# Shaping a nanobody against a ferric uptake regulator

A helical leucine, offering its greasy side chain to the binder's loops, marks this site on a Fur family transcriptional regulator (ferric uptake regulator) from Cyclobacteriaceae. The binder is a 122-residue nanobody, numbered sequentially rather than by an antibody scheme. All structures and binding outcomes here are computer predictions, not measurements.

Target sequence: MEKFKNILHVYGVRPNENRVLVLQLLTESKKAFSLCNLHQLFREKMDRTTVYRILILFTEKDILQKIPCTDGNLLFTLKTSNKEIINSPKFRCKCCQKVEVLPDLPVEYLNTLTGKNINPETIAIEGYCKDCHA

Starting nanobody: QVQLQESGGGLVQAGGSLRLSCAAAGRTSSLNLMGWFRQAPGKEREFVGTMHLIIGITYYADSVKGRFIISRDNAKNTVYLQMNSLKPEDTAVYYCAADENDEPYSLNMQYWGQGTQVTVSS

This is the structural model for those sequences.
């Protein structure tokens, strides 16, 4: 609890109970969530509008990032804040929703993309993790 | 692998109380949900309630809301079901269940205990 309050302070967000719960879930689960998923989990604690406002606030403060999903839904996961992971795409398991930072893209491949404005942090790769492989 | 062991079942009069325990052993660090289901003779297994182990929020079937309380012992990987104001309709085998997913109302939990009998007499 105090750990997550301190994290919110570092990102310039005033802590409250709801904000801490959302941060704790995303930090400890290491999964991507939609607004619908989060509303279902927090239904008895906070309404959908409150969950949405927290997600938007956390995205604006670089705590979270949005990831596209091939079904058109918008998912939220922790944003990588370490500068050393700027060329690394993310993997999302379509079954369990776990998110992992992948190895950096090869520099020689990136060099072939000159003239493109590529942001590797926005690259999300969908698949099935070893625990969910069907 | 996760092993679940229920305890605390028994016979109780209507209006009485009983507390069930479920201890989890094995690879418990990946669990996100633990909770309780029940099956009366001749009926399908039904959801009773679960707790999300990261955020501490509890979820209940409408039939038990307000009467049953799920809690946990943070140090012991143990989840409890406090059953109050028991009715004969609560008579069933109660199963502990656990899951790595975040679907608190799902009947498709990954891990199950062997069950403990609760009998509520009139």
């Amino acid at each position: 609890m105090e750990k997550f309050k301190n994290i919110l302070h570092v990102y310039g967000v005033r802590p409250n109970e709801n904000r801490v719960l959302v941060l704790q879930l995303l930090t400890e689960s290491k999964k991507a969530f939609s607004l619908c998923n989060l509303h279902q989990l927090f239904r008895e604690k906070m309404d959908r509008t409150t969950v949405y406002r927290i997600l938007i606030l956390f995205t604006e403060k670089d705590i979270l990032q949005k990831i596209p999903c091939t079904d058109g839904n918008l998912l939220f996961t922790l944003k990588t804040s370490n500068k050393e992971i700027i060329n690394s795409p993310k993997f999302r398991c379509k079954c369990c929703q776990k998110v992992e930072v992948l190895p950096d893209l090869p520099v020689e491949y990136l060099n072939t993309l000159t003239g493109k404005n590529i942001n590797p942090e926005t690259i999300a790769i969908e698949g099935y993790c070893k625990d969910c492989h069907a | 692998q996760v092993q679940l062991q229920e305890s605390g079942g028994g016979l109780v009069q209507a209006g009485g109380s009983l507390r069930l325990s479920c201890a989890a052993a094995g690879r418990t660090s990946s669990l996100n949900l633990m909770g309780w289901f029940r099956q009366a003779p001749g009926k399908e297994r039904e959801f009773v309630g679960t707790m999300h182990l990261i955020i501490g929020i509890t979820y209940y079937a409408d039939s038990v809301k307000g009467r049953f309380i799920i809690s946990r012992d943070n140090a012991k990987n143990t989840v409890y079901l406090q059953m109050n104001s028991l009715k004969p309709e609560d008579t069933a085998v109660y199963y502990c269940a656990a899951d790595e997913n975040d679907e608190p109302y799902s009947l498709n939990m990954q891990y199950w205990g062997q069950g403990t009998q609760v009998t509520v007499s009139s």

That leucine, target Leu41, initially meets the binder's Tyr59 in CDR2 and Asp102 and Pro104 in CDR3. The binder's Ile54, Ile55 and Ile57 cover a patch that includes target Leu25 and Phe42. Salt bridges join binder Asp102 to target Lys31 and framework Lys65 to target Glu44.

Each variant carries substitutions in the nanobody and is compared with the reference, the best design so far.

## 1. What follows from changing Glu103 to His and Gln110 to Arg?

Predicted affinity increases, and this double CDR3 variant becomes the reference. Neither original residue has a lasting target contact. His103 only grazes target Asn37 and Gln40, and Arg110 finds no steady partner, but binder Asp102 gains a backbone hydrogen bond to target Asn37. The loop may sit better, or the more positive charge may help. Neither substitution can be credited alone.

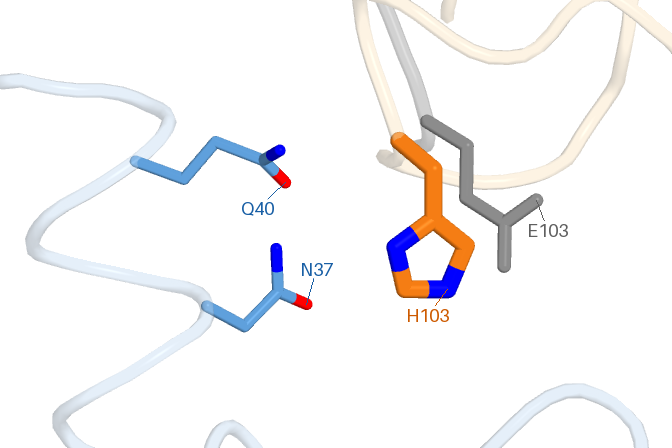
Glu103 to His beside target Asn37 and Gln40, with the old side chain gray, the new one orange and target residues blue. Only one of the repeated predictions is pictured each time, with dashes for its possible hydrogen bonds; a bond that most other predictions lack is treated as absent in the text.

## 2. How does His52 to Ser fare in CDR2?

It is predicted to be severely damaging, so His52 stays. The histidine ring rests against target Leu41, whereas the serine variant cannot be placed reliably on the target. Serine is probably too small to cover the leucine, though there are no dependable contacts to confirm this.

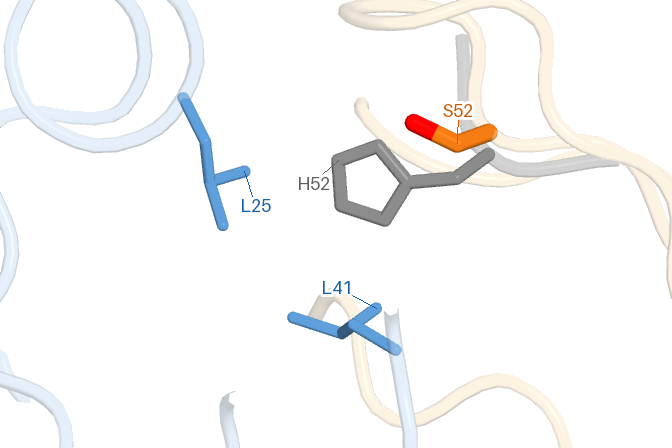
His52 to Ser, with target Leu25 and Leu41.

## 3. What does Glu100 to Gln do in CDR3?

The substitution is predicted to be advantageous and is carried forward. Gln100 keeps the backbone hydrogen bond to target Lys31, adds a hydrogen bond to the backbone of target Asp131, and lies against target Cys132. A likely reason for the gain is that an amide can donate a hydrogen bond where a carboxylate cannot, and brings no negative charge toward the aspartate.

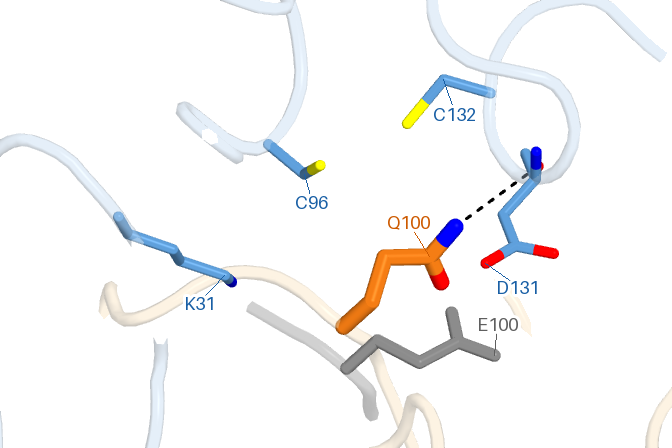
Glu100 to Gln, with target Lys31, Cys96, Asp131 and Cys132.

## 4. What comes of Ser30 to Ala in CDR1?

Predicted affinity is about the same, and the reference keeps Ser30. Serine brushes target Asp131, while alanine settles against it more closely. So small a nonpolar contact with a charged residue apparently adds little.

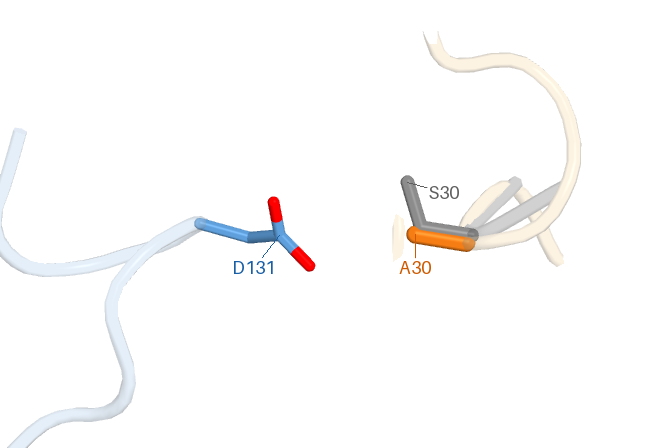
Ser30 to Ala, with target Asp131.

## 5. How does CDR3 respond to Asp102 to Tyr?

Predicted affinity decreases sharply, and the variant is dropped. Asp102 forms a salt bridge with target Lys31, leans on target Phe33 and makes a backbone hydrogen bond to target Asn37. With tyrosine, no trustworthy arrangement of the complex emerges. The lost charge, the added bulk or both could be responsible.

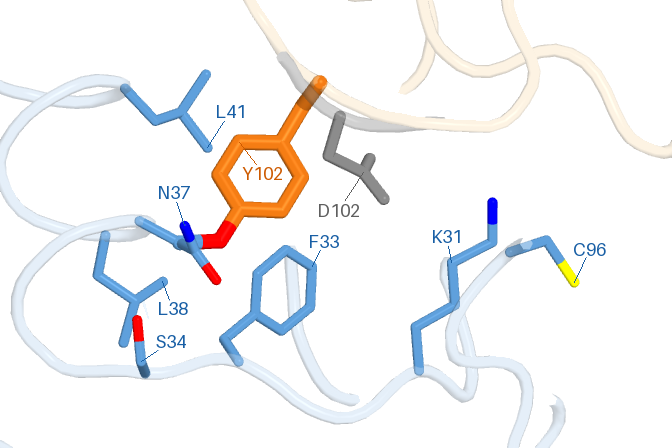
Asp102 to Tyr, with target residues including Lys31, Phe33, Asn37 and Leu41.

## 6. What is the effect of His52 to Tyr?

This CDR2 substitution is predicted to be strongly damaging and is not kept. Tyrosine still touches target Leu41 and also reaches target Leu25. However, binder Ile54 loses its backbone hydrogen bond to target Gln24, and binder Tyr105 comes away from target Gln40. The larger ring may push the loops out of position. Since serine also fares badly, the space seems suited to histidine's size.

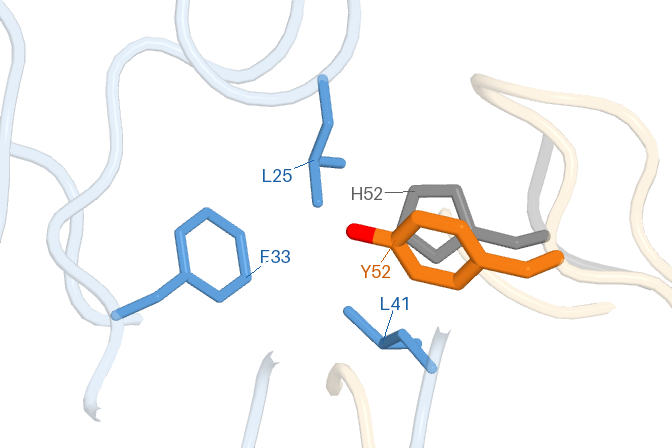
His52 to Tyr, with target Leu25, Phe33 and Leu41.

## 7. What happens with His103 to Gln in CDR3?

It is predicted to be tolerated without benefit, so His103 remains. Both side chains merely skim target Asn37 and Gln40, which suggests that the interface does not depend on the histidine ring here.

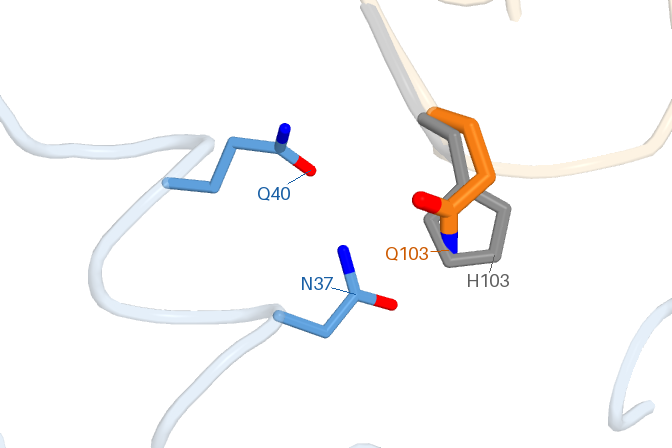
His103 to Gln, with target Asn37 and Gln40.

## 8. Where does Arg110 to Asp lead?

Predicted affinity decreases, and Arg110 is retained. In the current reference this CDR3 arginine rests on target Cys132. Aspartate holds no lasting contact, and a new one between binder Asp102 and target Leu41 does not compensate. The short side chain probably lacks the reach, and its charge may be unwelcome near target Asp131.

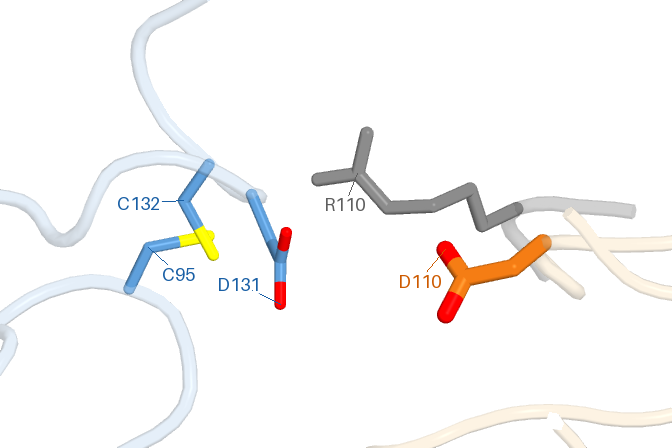
Arg110 to Asp, with target Cys95, Asp131 and Cys132.

## 9. How does Ile55 to Asn play out in CDR2?

The variant is predicted to be damaging and is set aside. Isoleucine nestles against target Leu25 and Phe42, while asparagine makes only glancing contact with target Gln24 and Phe42. Neighbouring binder Ile54 also loses its backbone hydrogen bond to target Gln24. A polar amide appears to be a poor match for this hydrophobic patch.

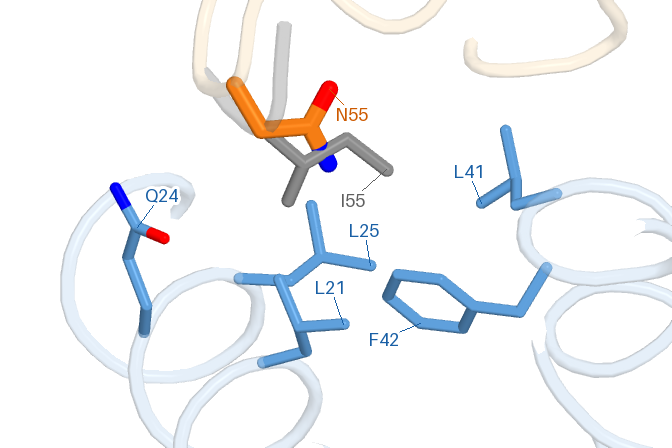
Ile55 to Asn, with target Leu21, Gln24, Leu25, Leu41 and Phe42.

## 10. What do Tyr59 to His and Asp102 to Asn do together?

Predicted affinity decreases greatly, and neither is adopted. In CDR2, His59 preserves tyrosine's packing against target Leu41 and its hydrogen bond to that residue's backbone. In CDR3, Asn102 keeps the contacts with target Phe33 and Asn37 but loses the salt bridge to target Lys31. The missing charge is the likeliest cause, although the paired substitution leaves a role for His59 open.

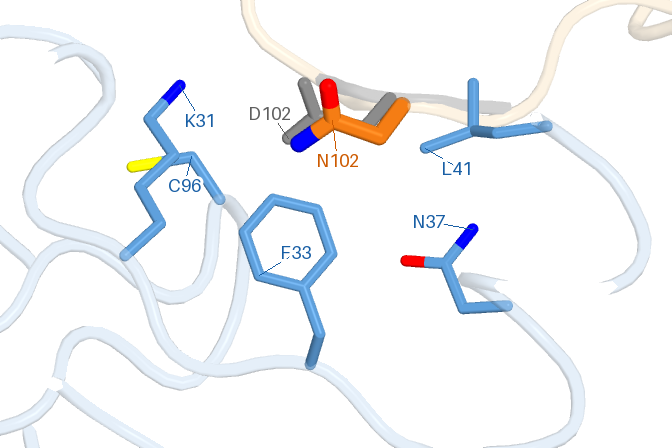
Asp102 to Asn, with target Lys31, Phe33, Asn37, Leu41 and Cys96.

## 11. How does Asn32 to Ser fare in CDR1?

Predicted affinity increases, making this variant the reference. Asparagine only brushes target Ser29 and Lys31, whereas serine forms a hydrogen bond to that lysine. Its compact hydroxyl seems better placed to meet a residue that CDR3 already engages.

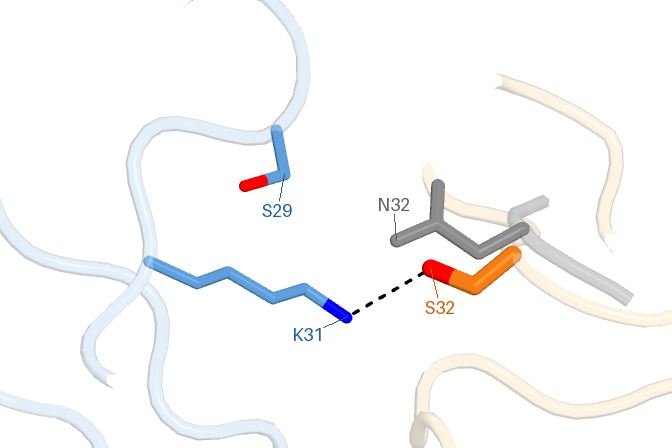
Asn32 to Ser, with target Ser29 and Lys31.

## 12. What follows from Gln100 to Ile in CDR3?

Predicted affinity hardly moves, and Gln100 stays. Isoleucine retains the backbone hydrogen bond to target Lys31 but trades the bond to target Asp131 for packing against target Cys96. Binder Arg110 now bonds to the Asp131 backbone instead, and binder Ile54 gains packing against target Gln24. These gains plausibly offset the loss, and either uncharged residue appears to serve.

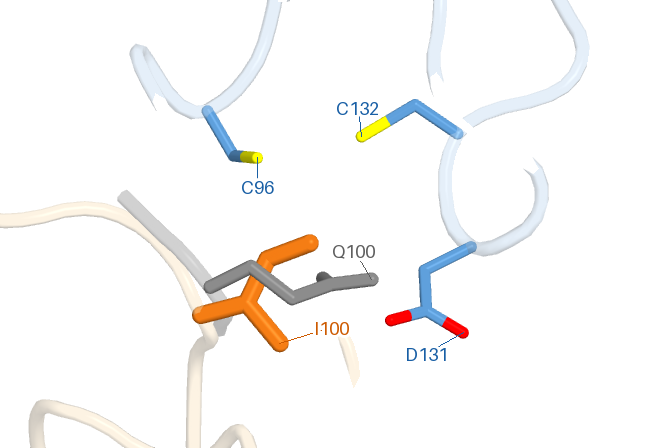
Gln100 to Ile, with target Cys96, Asp131 and Cys132.

## 13. What does Tyr59 to Arg do in CDR2?

It is predicted to be highly damaging, so tyrosine is kept. Arginine hydrogen-bonds to the backbones of target Gln40 and Leu41, but gives up the ring's packing on that leucine and brings positive charge close to target Arg43. Binder Pro104 also loses contact with target Gln40 and Leu41, and binder Asp102 loses its backbone bond to target Asn37. Repulsion and lost packing probably outweigh the added hydrogen bonding.

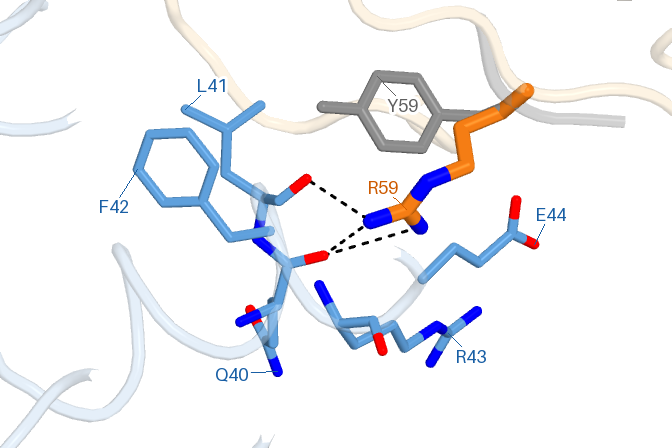
Tyr59 to Arg, with target Gln40, Leu41, Phe42, Arg43 and Glu44.

## 14. What comes of Pro104 to His in CDR3?

Predicted affinity decreases steeply, leaving the reference unchanged. Proline fits against target Gln40 and Leu41, while histidine instead hydrogen-bonds to target Arg43. Binder Ile55 gains packing on target Leu41, but binder Tyr59 loses it, and the backbone bond from binder Asp102 to target Asn37 disappears. Proline's rigid ring may both cover the leucine and hold the loop in shape.

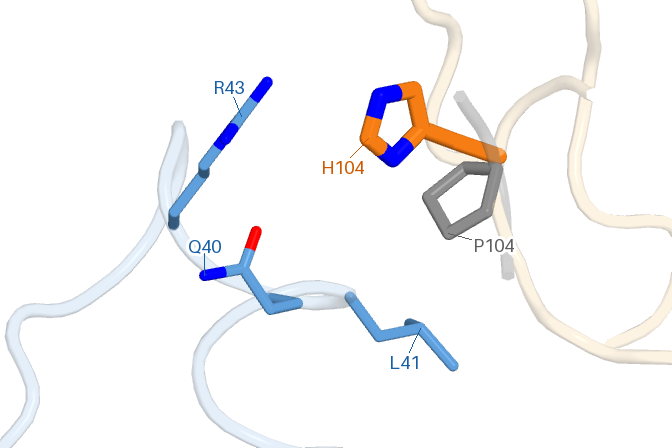
Pro104 to His, with target Gln40, Leu41 and Arg43.

## 15. How does CDR1 respond to Ser30 to Ile?

The substitution is predicted to be tolerated, with no clear gain, and is not carried forward. Ser30 already lies against target Asp131 in this reference, and isoleucine does the same. Together with the alanine variant, this suggests a position with little preference for size.

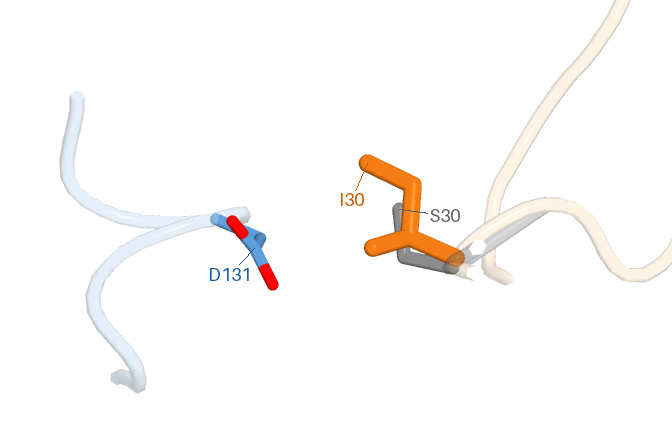
Ser30 to Ile, with target Asp131.

## 16. What is the effect of Ile54 to Val in CDR2?

Predicted affinity is essentially unchanged, and Ile54 remains. Valine keeps the backbone hydrogen bond to target Gln24 and the packing on target Leu25, but no longer reaches target Glu28 and Ser29. Those contacts with polar residues seem dispensable.

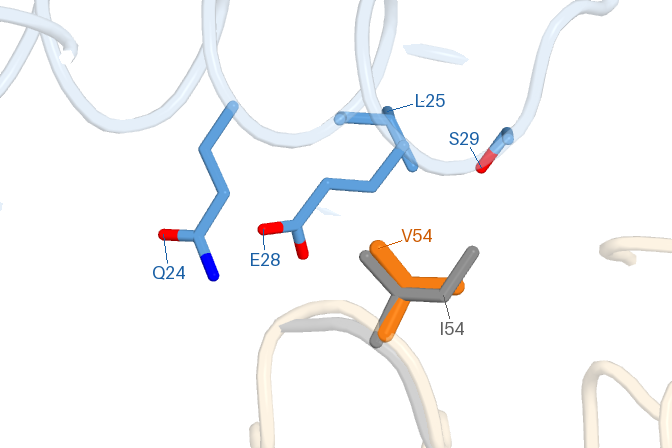
Ile54 to Val, with target Gln24, Leu25, Glu28 and Ser29.

## The final design

The best design is variant 11, which combines Asn32 to Ser, Glu100 to Gln, Glu103 to His and Gln110 to Arg. Its predicted binding is far better than that of the starting nanobody, and its interface is modelled with confidence.

Final nanobody: QVQLQESGGGLVQAGGSLRLSCAAAGRTSSLSLMGWFRQAPGKEREFVGTMHLIIGITYYADSVKGRFIISRDNAKNTVYLQMNSLKPEDTAVYYCAADQNDHPYSLNMRYWGQGTQVTVSS

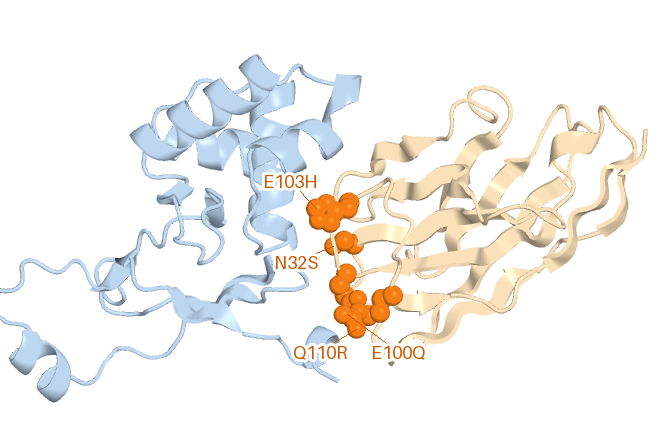
The final complex, with the target pale blue, the binder pale orange and side chains that differ from the start as orange spheres.

## What this target wants from a binder

The predictions favor a close fit around target Leu41, supplied by binder His52, Tyr59 and Pro104, and a hydrophobic side chain at binder position 55 against target Leu25 and Phe42. At target Lys31, they favor the negative charge of binder Asp102 and the small hydroxyl of binder Ser32. Near target Asp131 and Cys132, they prefer an uncharged residue at binder position 100 and arginine over aspartate at 110. Binder positions 30, 54 and 103 accept the alternatives tried.

On the binder, the predictions argue against resizing His52, making position 55 polar, removing the charge at 102, replacing Pro104 with histidine, or putting a positive charge at 59 beside target Arg43. New contacts tend to be favored when the existing packing and backbone hydrogen bonds survive alongside them.